Interface mutations in a nanobody designed against RsfS

The target was the ribosomal silencing factor RsfS from Clostridiaceae. The binding site comprised strands bearing aromatic, aliphatic and acidic side chains, a largely hydrophobic helical stretch, and adjoining loops.

Target sequence: METKQSIDHLMKEIVNHIEEKQGDETVVLNLQDISSMCDYFIISSASSERQLKSIADEIRDGLEEKNIFPNHVEGMREARWILLDYGDIVIHLFLKEDREYYGLETIWKDAPVVNIDTL

Starting nanobody (VHH) sequence: QVQLVESGGGMVQPGGSLRLSCAASGFTFGGSLMSWVRRAPGKGPEWVSDIFIAIGYTWYADSVKGRFTISRDNAKNTLYLQMNSLKPEDTALYYCARVSSPSRGELDHWGQGTQVTVSS

The two are predicted to dock like this:
Amino acid sequence: METKQSIDHLMKEIVNHIEEKQGDETVVLNLQDISSMCDYFIISSASSERQLKSIADEIRDGLEEKNIFPNHVEGMREARWILLDYGDIVIHLFLKEDREYYGLETIWKDAPVVNIDTL
Amino acid sequence: QVQLVESGGGMVQPGGSLRLSCAASGFTFGGSLMSWVRRAPGKGPEWVSDIFIAIGYTWYADSVKGRFTISRDNAKNTLYLQMNSLKPEDTALYYCARVSSPSRGELDHWGQGTQVTVSS
């Protein structure tokens, strides 16, 4: 119970960081009963590599202020698909033009979508 | 036509190592989510590990974490499973597979499998 509320607060904060940097089409997927990878995906996109890096940096800097650090960061150099692994939450940031090609949402299309407004 | 061909299985003593290979063809390997799955005698399929081929991000079943490493070579369209510190309970037919729906546990293609036997 307490962990669920803490995760919900963290997800809302991450989504706010994404929105501050104008992330596009942000989606949160619940994987708790589906995958052992993590409990949630947060998926968003940007129109340029510069914007995508800016979103990733905004998330990392904001969470660092609260002593929250990622387990893994992938894809920062190429900035076409950036993955930020915070354990229970894994964040996927795509260049908009590449989002459908990698098909992450199609692969997990049956995962429940989390209504961000109720967090 | 999608094809997945596993190899590298064999008999090994407990504590030993094996490296499995999976040659992939007939699809865009670099854009895929790929998996290793095993089937022990008398049991149903058990998920072992996944990898996002494009970015090299991986995750593992608890029973193999720290002992097994999934990897790939995009130039060769080949998926690997390095298995270390093998135990008798790792004995199984190992399949590589392309994941179509992790939400439903669906694999749309898999190979014939390669047998791994861990025995004294």

All structures and binding effects described here were inferred by computation, not observed. Residues are numbered sequentially along each chain, not by an antibody scheme. Every mutation was made in the binder, and each trial was compared with its parent, the best design up to that point.

Trial 1 changed threonine 58 to alanine, at a CDR2 position with no consistent target contact. When this mutation was introduced, predicted affinity rose. Ala58 made no consistent contact either, so the contacts did not explain the gain. The mutation was carried forward.

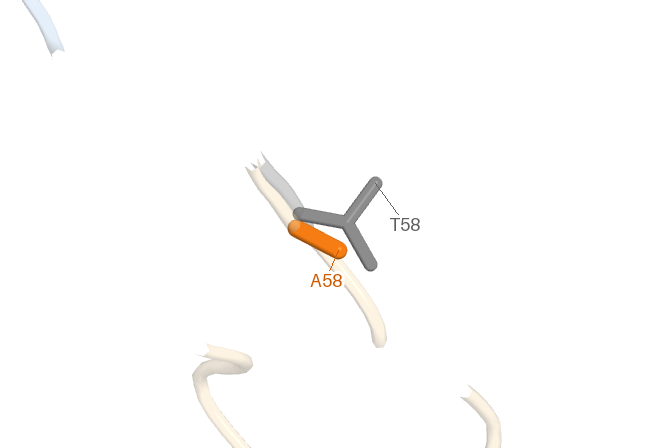
Threonine 58 to alanine, with the old side chain gray and the new one orange; target residues, blue in close-ups, are too distant to appear here. Only one of the repeated predictions is pictured each time, with dashes for its possible hydrogen bonds; a bond that most other predictions lack is treated as absent in the text.

Trial 2 combined glycine 30 to alanine in CDR1 with tryptophan 59 to phenylalanine in CDR2. Gly30 had grazed target Tyr101 and Tyr102, and Trp59 had rested against target Met37 and Trp108. In terms of modelled binding, the pair was a large step backward from the parent. The variant could not be placed reliably on the target. A smaller ring may have covered Met37 less well, but the two mutations were not separated.

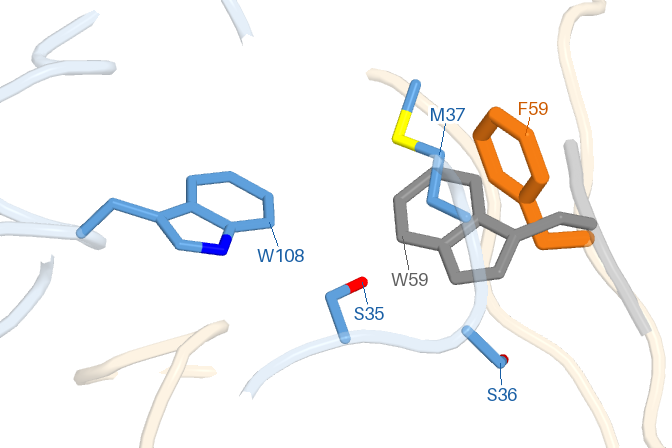
Tryptophan 59 to phenylalanine, overlaid on the parent's pose, with target Ser35, Ser36, Met37 and Trp108.

Trial 3 changed tryptophan 59 to threonine and proline 102 to arginine. Trp59 had contacted target Met37 and Trp108, while Pro102, in CDR3, had lain against target Ile107 and Trp108. In silico, the pair lowered affinity sharply, and no dependable binding mode emerged. Both mutations offered polar groups to a hydrophobic surface, so either could have been responsible.

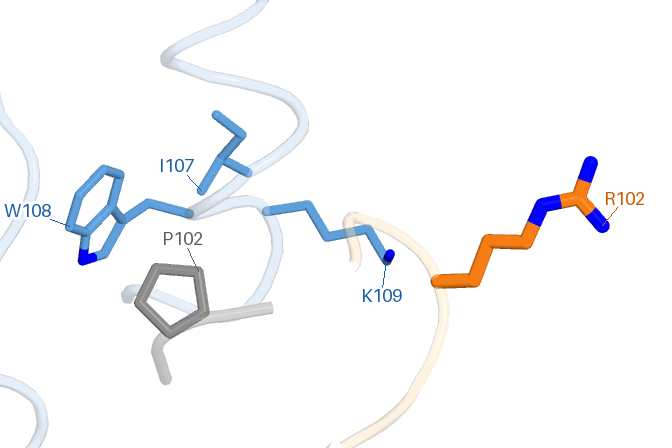
Proline 102 to arginine, overlaid on the parent's pose, with target Ile107, Trp108 and Lys109.

Trial 4 changed tyrosine 57 to threonine in CDR2. The tyrosine had contacted target Met37, His72, Glu74, Leu83 and Asp85, forming a hydrogen bond to Asp85. With threonine in place, predicted affinity fell steeply, and the binder's position became uncertain. The short side chain probably could not span the surface that the ring had covered.

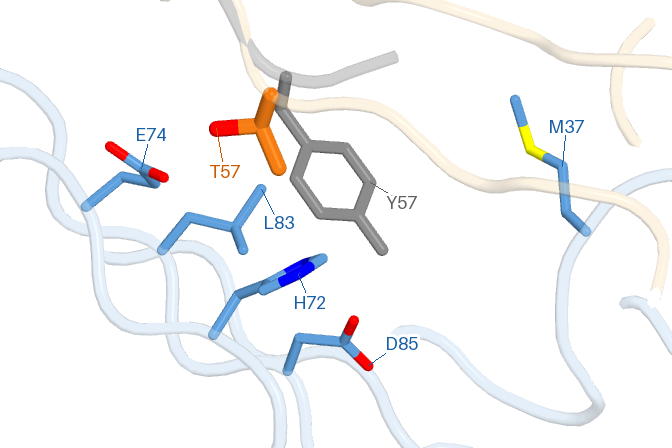
Tyrosine 57 to threonine, with target Met37, His72, Glu74, Leu83 and Asp85.

Trial 5 changed glycine 31 to isoleucine in CDR1, where the glycine had only brushed target Tyr101 and Tyr102. For computed binding, this was an improvement over the parent. Ile31 packed against both tyrosines, and the added nonpolar burial plausibly outweighed the packing lost between binder Thr28 and target Tyr101 and between binder Arg104 and target Asp110. Ile31 joined Ala58 in the parent.

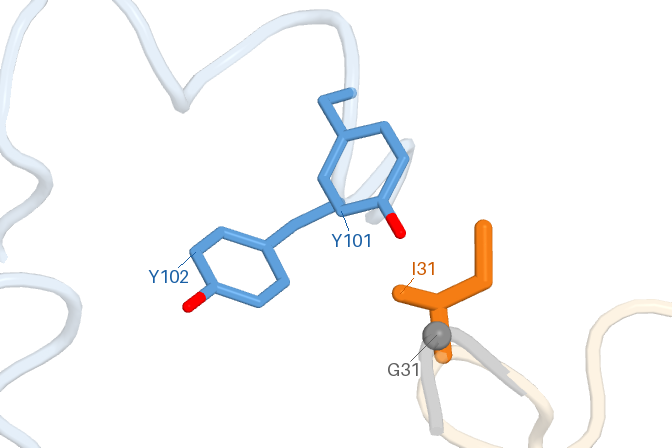
Glycine 31 to isoleucine, with target Tyr101 and Tyr102.

Trial 6 changed isoleucine 31 to phenylalanine and leucine 33 to tryptophan, both in CDR1. Ile31 had engaged target Tyr101 and Tyr102, and Leu33 had met target Ile107. The calculations indicated much lower affinity and gave no trustworthy arrangement of the complex. One or both of the larger rings may have crowded the helical part of the site.

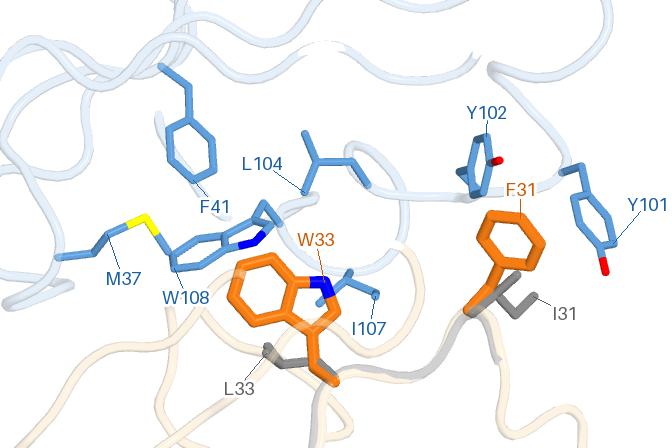
Isoleucine 31 to phenylalanine and leucine 33 to tryptophan, overlaid on the parent's pose, with target residues including Tyr101, Tyr102, Ile107 and Trp108.

Trial 7 changed alanine 54 to tryptophan in CDR2, where the methyl group had sat against target Trp81 and Tyr102. When tryptophan was introduced, predicted affinity fell. Trp54 kept both partners and added a hydrogen bond to Tyr102, which suggested that accommodating its bulk cost more than the bond returned.

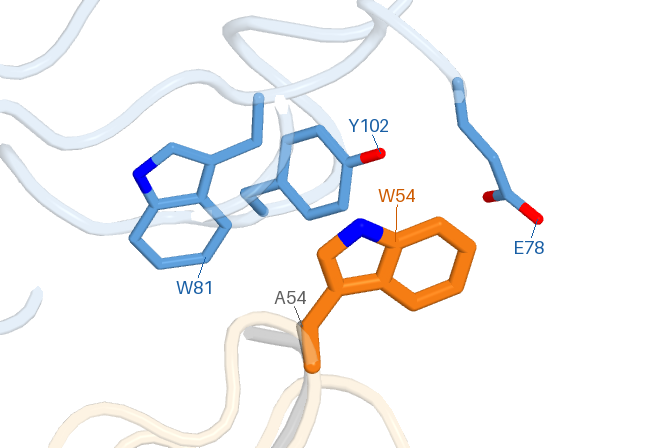
Alanine 54 to tryptophan, with target Glu78, Trp81 and Tyr102.

Trial 8 changed isoleucine 55 to methionine, at a CDR2 position resting on target Trp81 and Leu83. In modelled binding, this was a major setback relative to the parent. Met55 reached the same residues, so the contacts alone did not account for the loss. The stiffer, branched isoleucine may have fitted this strand surface more snugly.

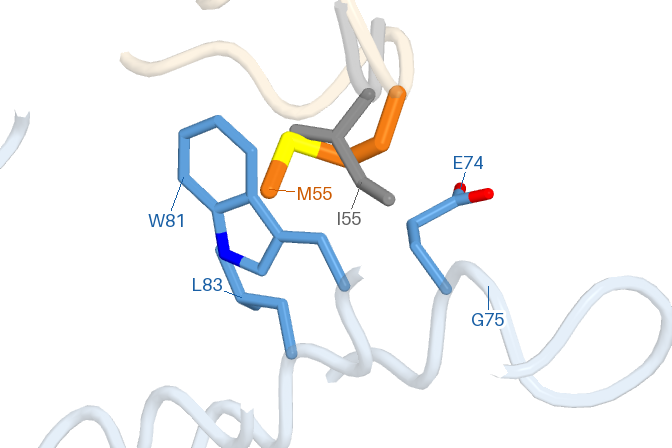
Isoleucine 55 to methionine, with target Glu74, Gly75, Trp81 and Leu83.

Trial 9 combined tyrosine 57 to phenylalanine with leucine 107 to tyrosine. Tyr57 had contacted target Met37, His72, Leu83 and Asp85, with a hydrogen bond to Asp85, whereas binder Leu107, in CDR3, had no persistent target contact. In silico, the pair raised affinity. Phe57 preserved the packing without the hydrogen bond, and Tyr107 gained no persistent contact. The ring thus appeared to matter more than its hydroxyl, although neither mutation could be credited alone. Both were carried forward.

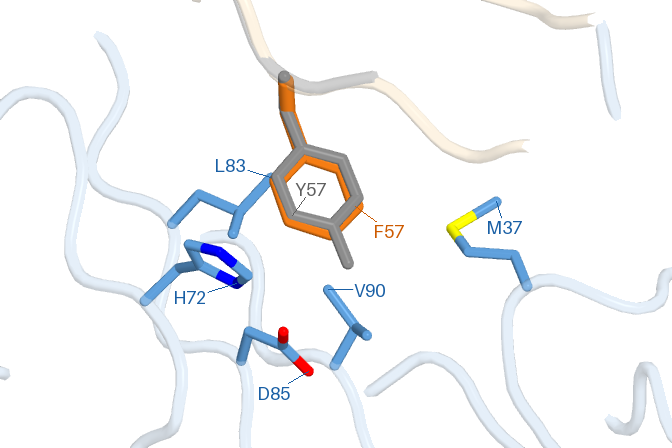
Tyrosine 57 to phenylalanine, with target Met37, His72, Leu83, Asp85 and Val90.

Trial 10 changed phenylalanine 52 to tryptophan in CDR2. Phe52 had nestled against target Met37, Trp81 and Leu104. With the larger ring installed, predicted affinity declined. Trp52 retained those partners and also reached target Phe41, Leu83, His92 and Trp108, so the wider contact may have reflected crowding more than fit.

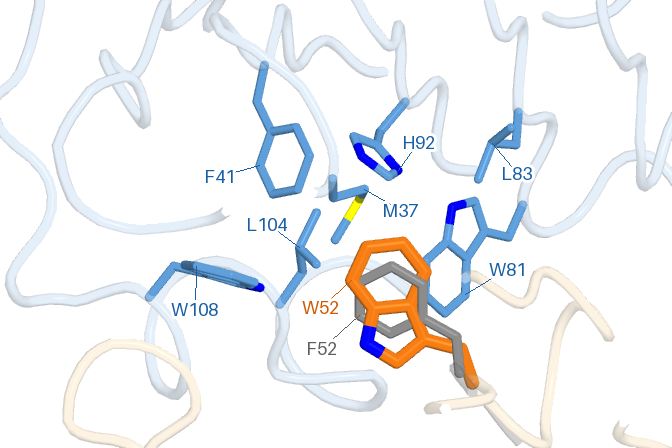
Phenylalanine 52 to tryptophan, with target Met37, Phe41, Trp81, Leu83, His92, Leu104 and Trp108.

Trial 11 changed phenylalanine 52 to valine and tryptophan 59 to glutamine. Both rings had lain against target Met37, and Phe52 also against target Trp81 and Leu104. In terms of computed binding, the variant fell far behind the parent, and it had no well-defined pose. Loss of aromatic surface around Met37 was a likely cause, though each mutation's share was unknown.

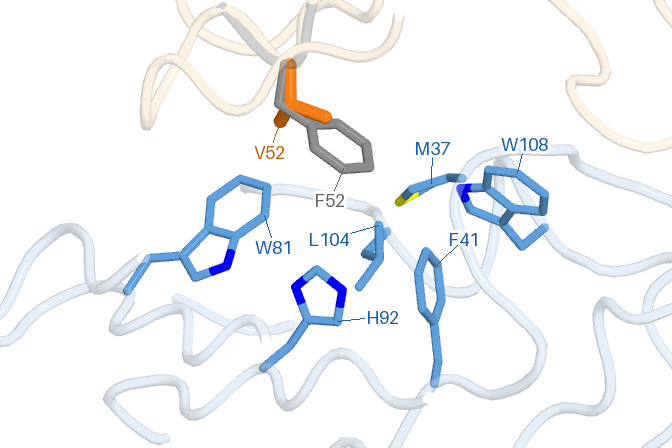
Phenylalanine 52 to valine, overlaid on the parent's pose, with target residues including Met37, Trp81 and Leu104.

Trial 12 paired phenylalanine 57 to tyrosine with serine 103 to arginine. Phe57 had covered target Met37, His72, Leu83 and Asp85, and Ser103, in CDR3, had abutted target Ile34 and Asp110. By calculation, the pair was expected to lower affinity. Tyr57 regained the Asp85 hydrogen bond and contact with target Glu74, but Arg103 only skimmed Asp110. Binder Arg104 lost both its salt bridge to Asp110 and its proximity to target Lys109. The disturbed CDR3 contacts, the cost of burying a hydroxyl, or both could have explained the decline.

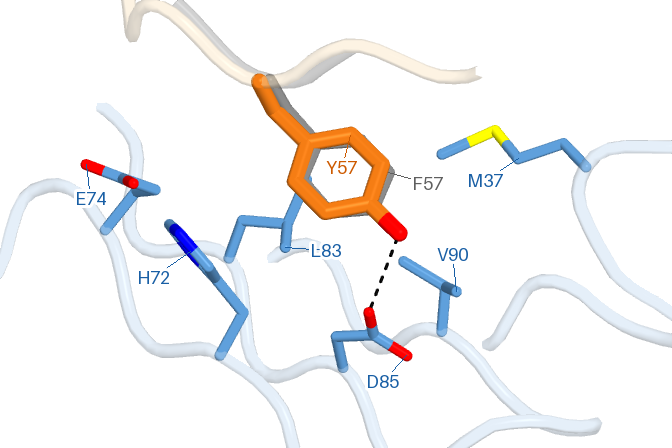
Phenylalanine 57 to tyrosine, with target residues including Met37, His72, Glu74, Leu83 and Asp85.

Trial 13 changed threonine 28 to asparagine, at a CDR1 position in marginal contact with target Tyr101. When asparagine was introduced, predicted affinity held roughly level. Asn28 formed a hydrogen bond to Tyr101, and binder Arg104 no longer lay near target Lys109. A peripheral hydrogen bond may merely have replaced one to water. The parent was retained.

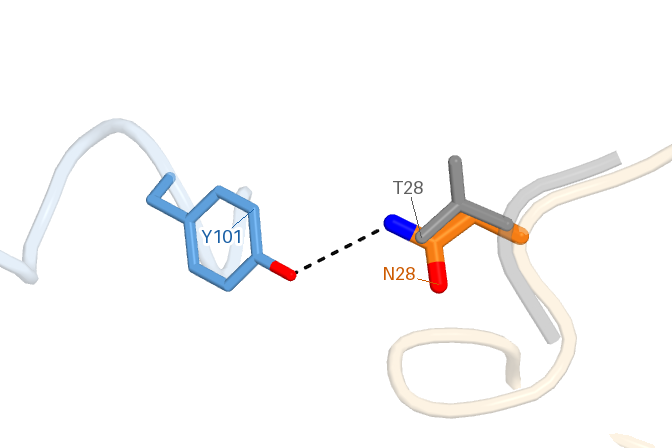
Threonine 28 to asparagine, with target Tyr101.

Trial 14 changed threonine 28 to methionine and isoleucine 55 to lysine. Thr28 had lightly touched target Tyr101, while Ile55 had leaned on target Glu74, Trp81 and Leu83. For modelled binding, the pair was a long step backward, and no reliable complex was obtained. Placing a charge against Trp81 and Leu83 seemed the likelier cause, but an effect of Met28 was not excluded.

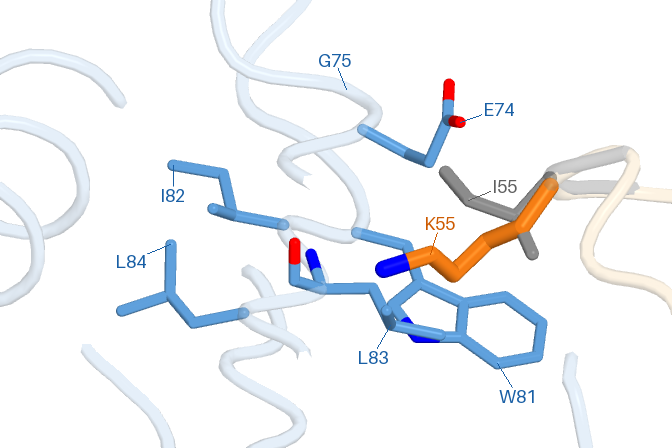
Isoleucine 55 to lysine, overlaid on the parent's pose, with target residues including Glu74, Trp81 and Leu83.

Trial 15 changed isoleucine 31 to tyrosine, at the contact with target Tyr101 and Tyr102. In silico, the mutation lowered affinity. Tyr31 met both target rings, but binder Ile55 lost contact with target Glu74. A compact aliphatic group probably suited this space better than a long aromatic one.

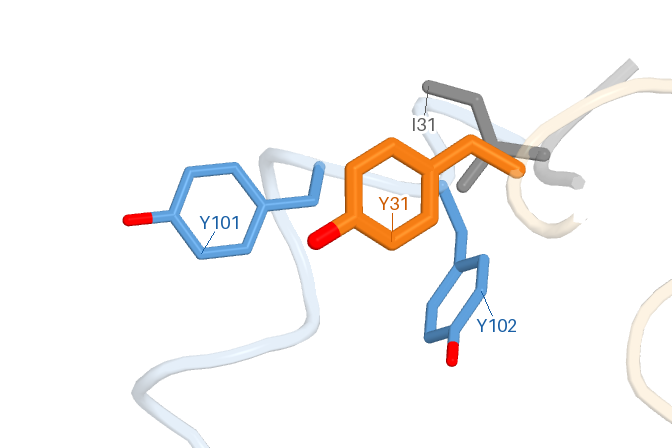
Isoleucine 31 to tyrosine, with target Tyr101 and Tyr102.

Trial 16 combined isoleucine 31 to methionine with proline 102 to leucine. Ile31 had rested on target Tyr101 and Tyr102, and Pro102 on target Ile107 and Trp108. With both mutations present, predicted affinity dropped greatly, and the binder shifted on the target. Met31 kept both tyrosine contacts, while Leu102 packed against Ile107 and made a backbone-to-backbone hydrogen bond with it but lost Trp108. Greater flexibility at either position may have contributed.

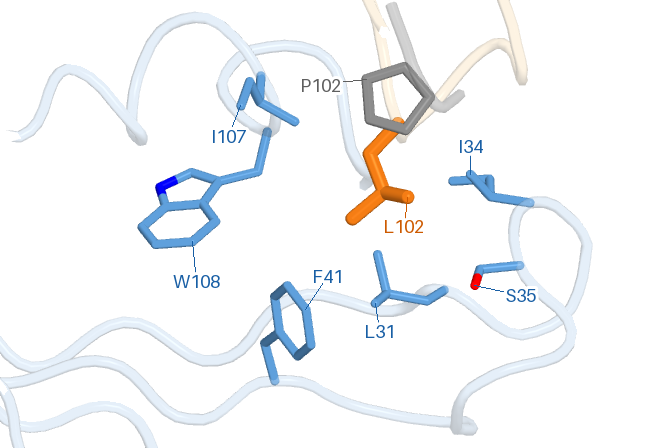
Proline 102 to leucine, with target residues including Ile34, Phe41, Ile107 and Trp108.

Trial 17 changed arginine 104 to phenylalanine in CDR3. The arginine had formed a salt bridge with target Asp110 while lying near the like charge of target Lys109. In terms of predicted binding, this was a step backward from the parent. Phe104 made only glancing contact with target Ile34, suggesting that the salt bridge had been worth more than any relief from repulsion.

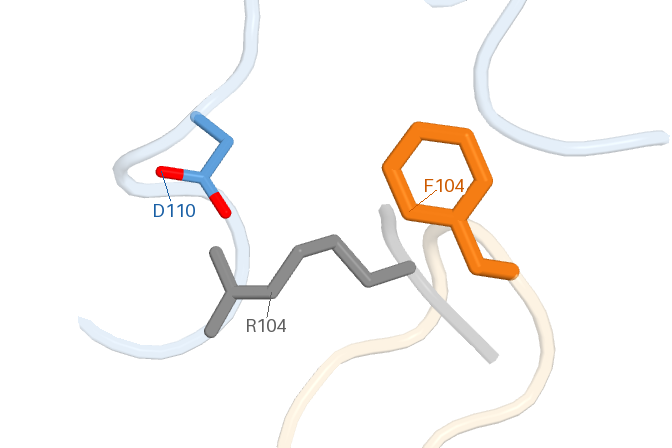
Arginine 104 to phenylalanine, with target Asp110.

The best design overall came from trial 9 and carried glycine 31 to isoleucine, tyrosine 57 to phenylalanine, threonine 58 to alanine and leucine 107 to tyrosine. Its predicted binding was far better than that of the starting nanobody, and its interface was modelled with confidence.

Final sequence: QVQLVESGGGMVQPGGSLRLSCAASGFTFGISLMSWVRRAPGKGPEWVSDIFIAIGFAWYADSVKGRFTISRDNAKNTLYLQMNSLKPEDTALYYCARVSSPSRGEYDHWGQGTQVTVSS

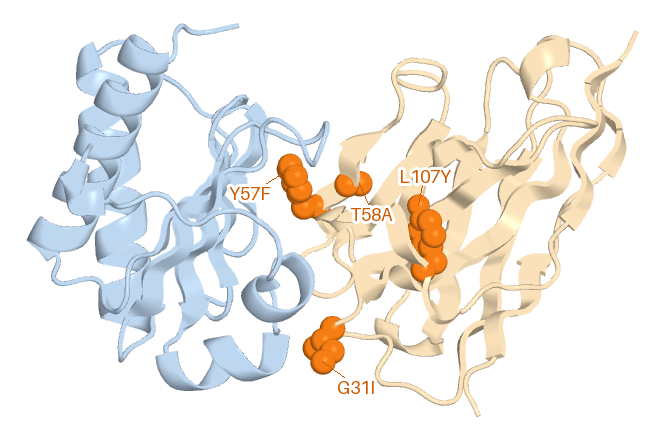
The final complex, with the target pale blue, the binder pale orange and the side chains that differ from the start as orange spheres.

Taken together, the predictions favored a closely fitted hydrophobic interface centered on CDR2 and covering target Met37, Trp81 and Leu83. In the binder, this meant phenylalanine at 52, a small residue at 54, branched isoleucine at 55 and an aromatic ring at 57, whose hydroxyl was dispensable. Isoleucine was preferred at binder position 31, against target Tyr101 and Tyr102, and arginine at 104, opposite target Asp110. Binder Leu33, Trp59, Pro102 and Ser103 also appeared worth keeping, although they were varied only in paired mutations, and Ala58 helped without evident contact. The predictions argued against oversized rings at 31, 52 and 54, against trading the interface aromatics for smaller side chains, and against flexible or probably charged residues at 55. An extra contact or hydrogen bond was not, in itself, a sign of better predicted binding.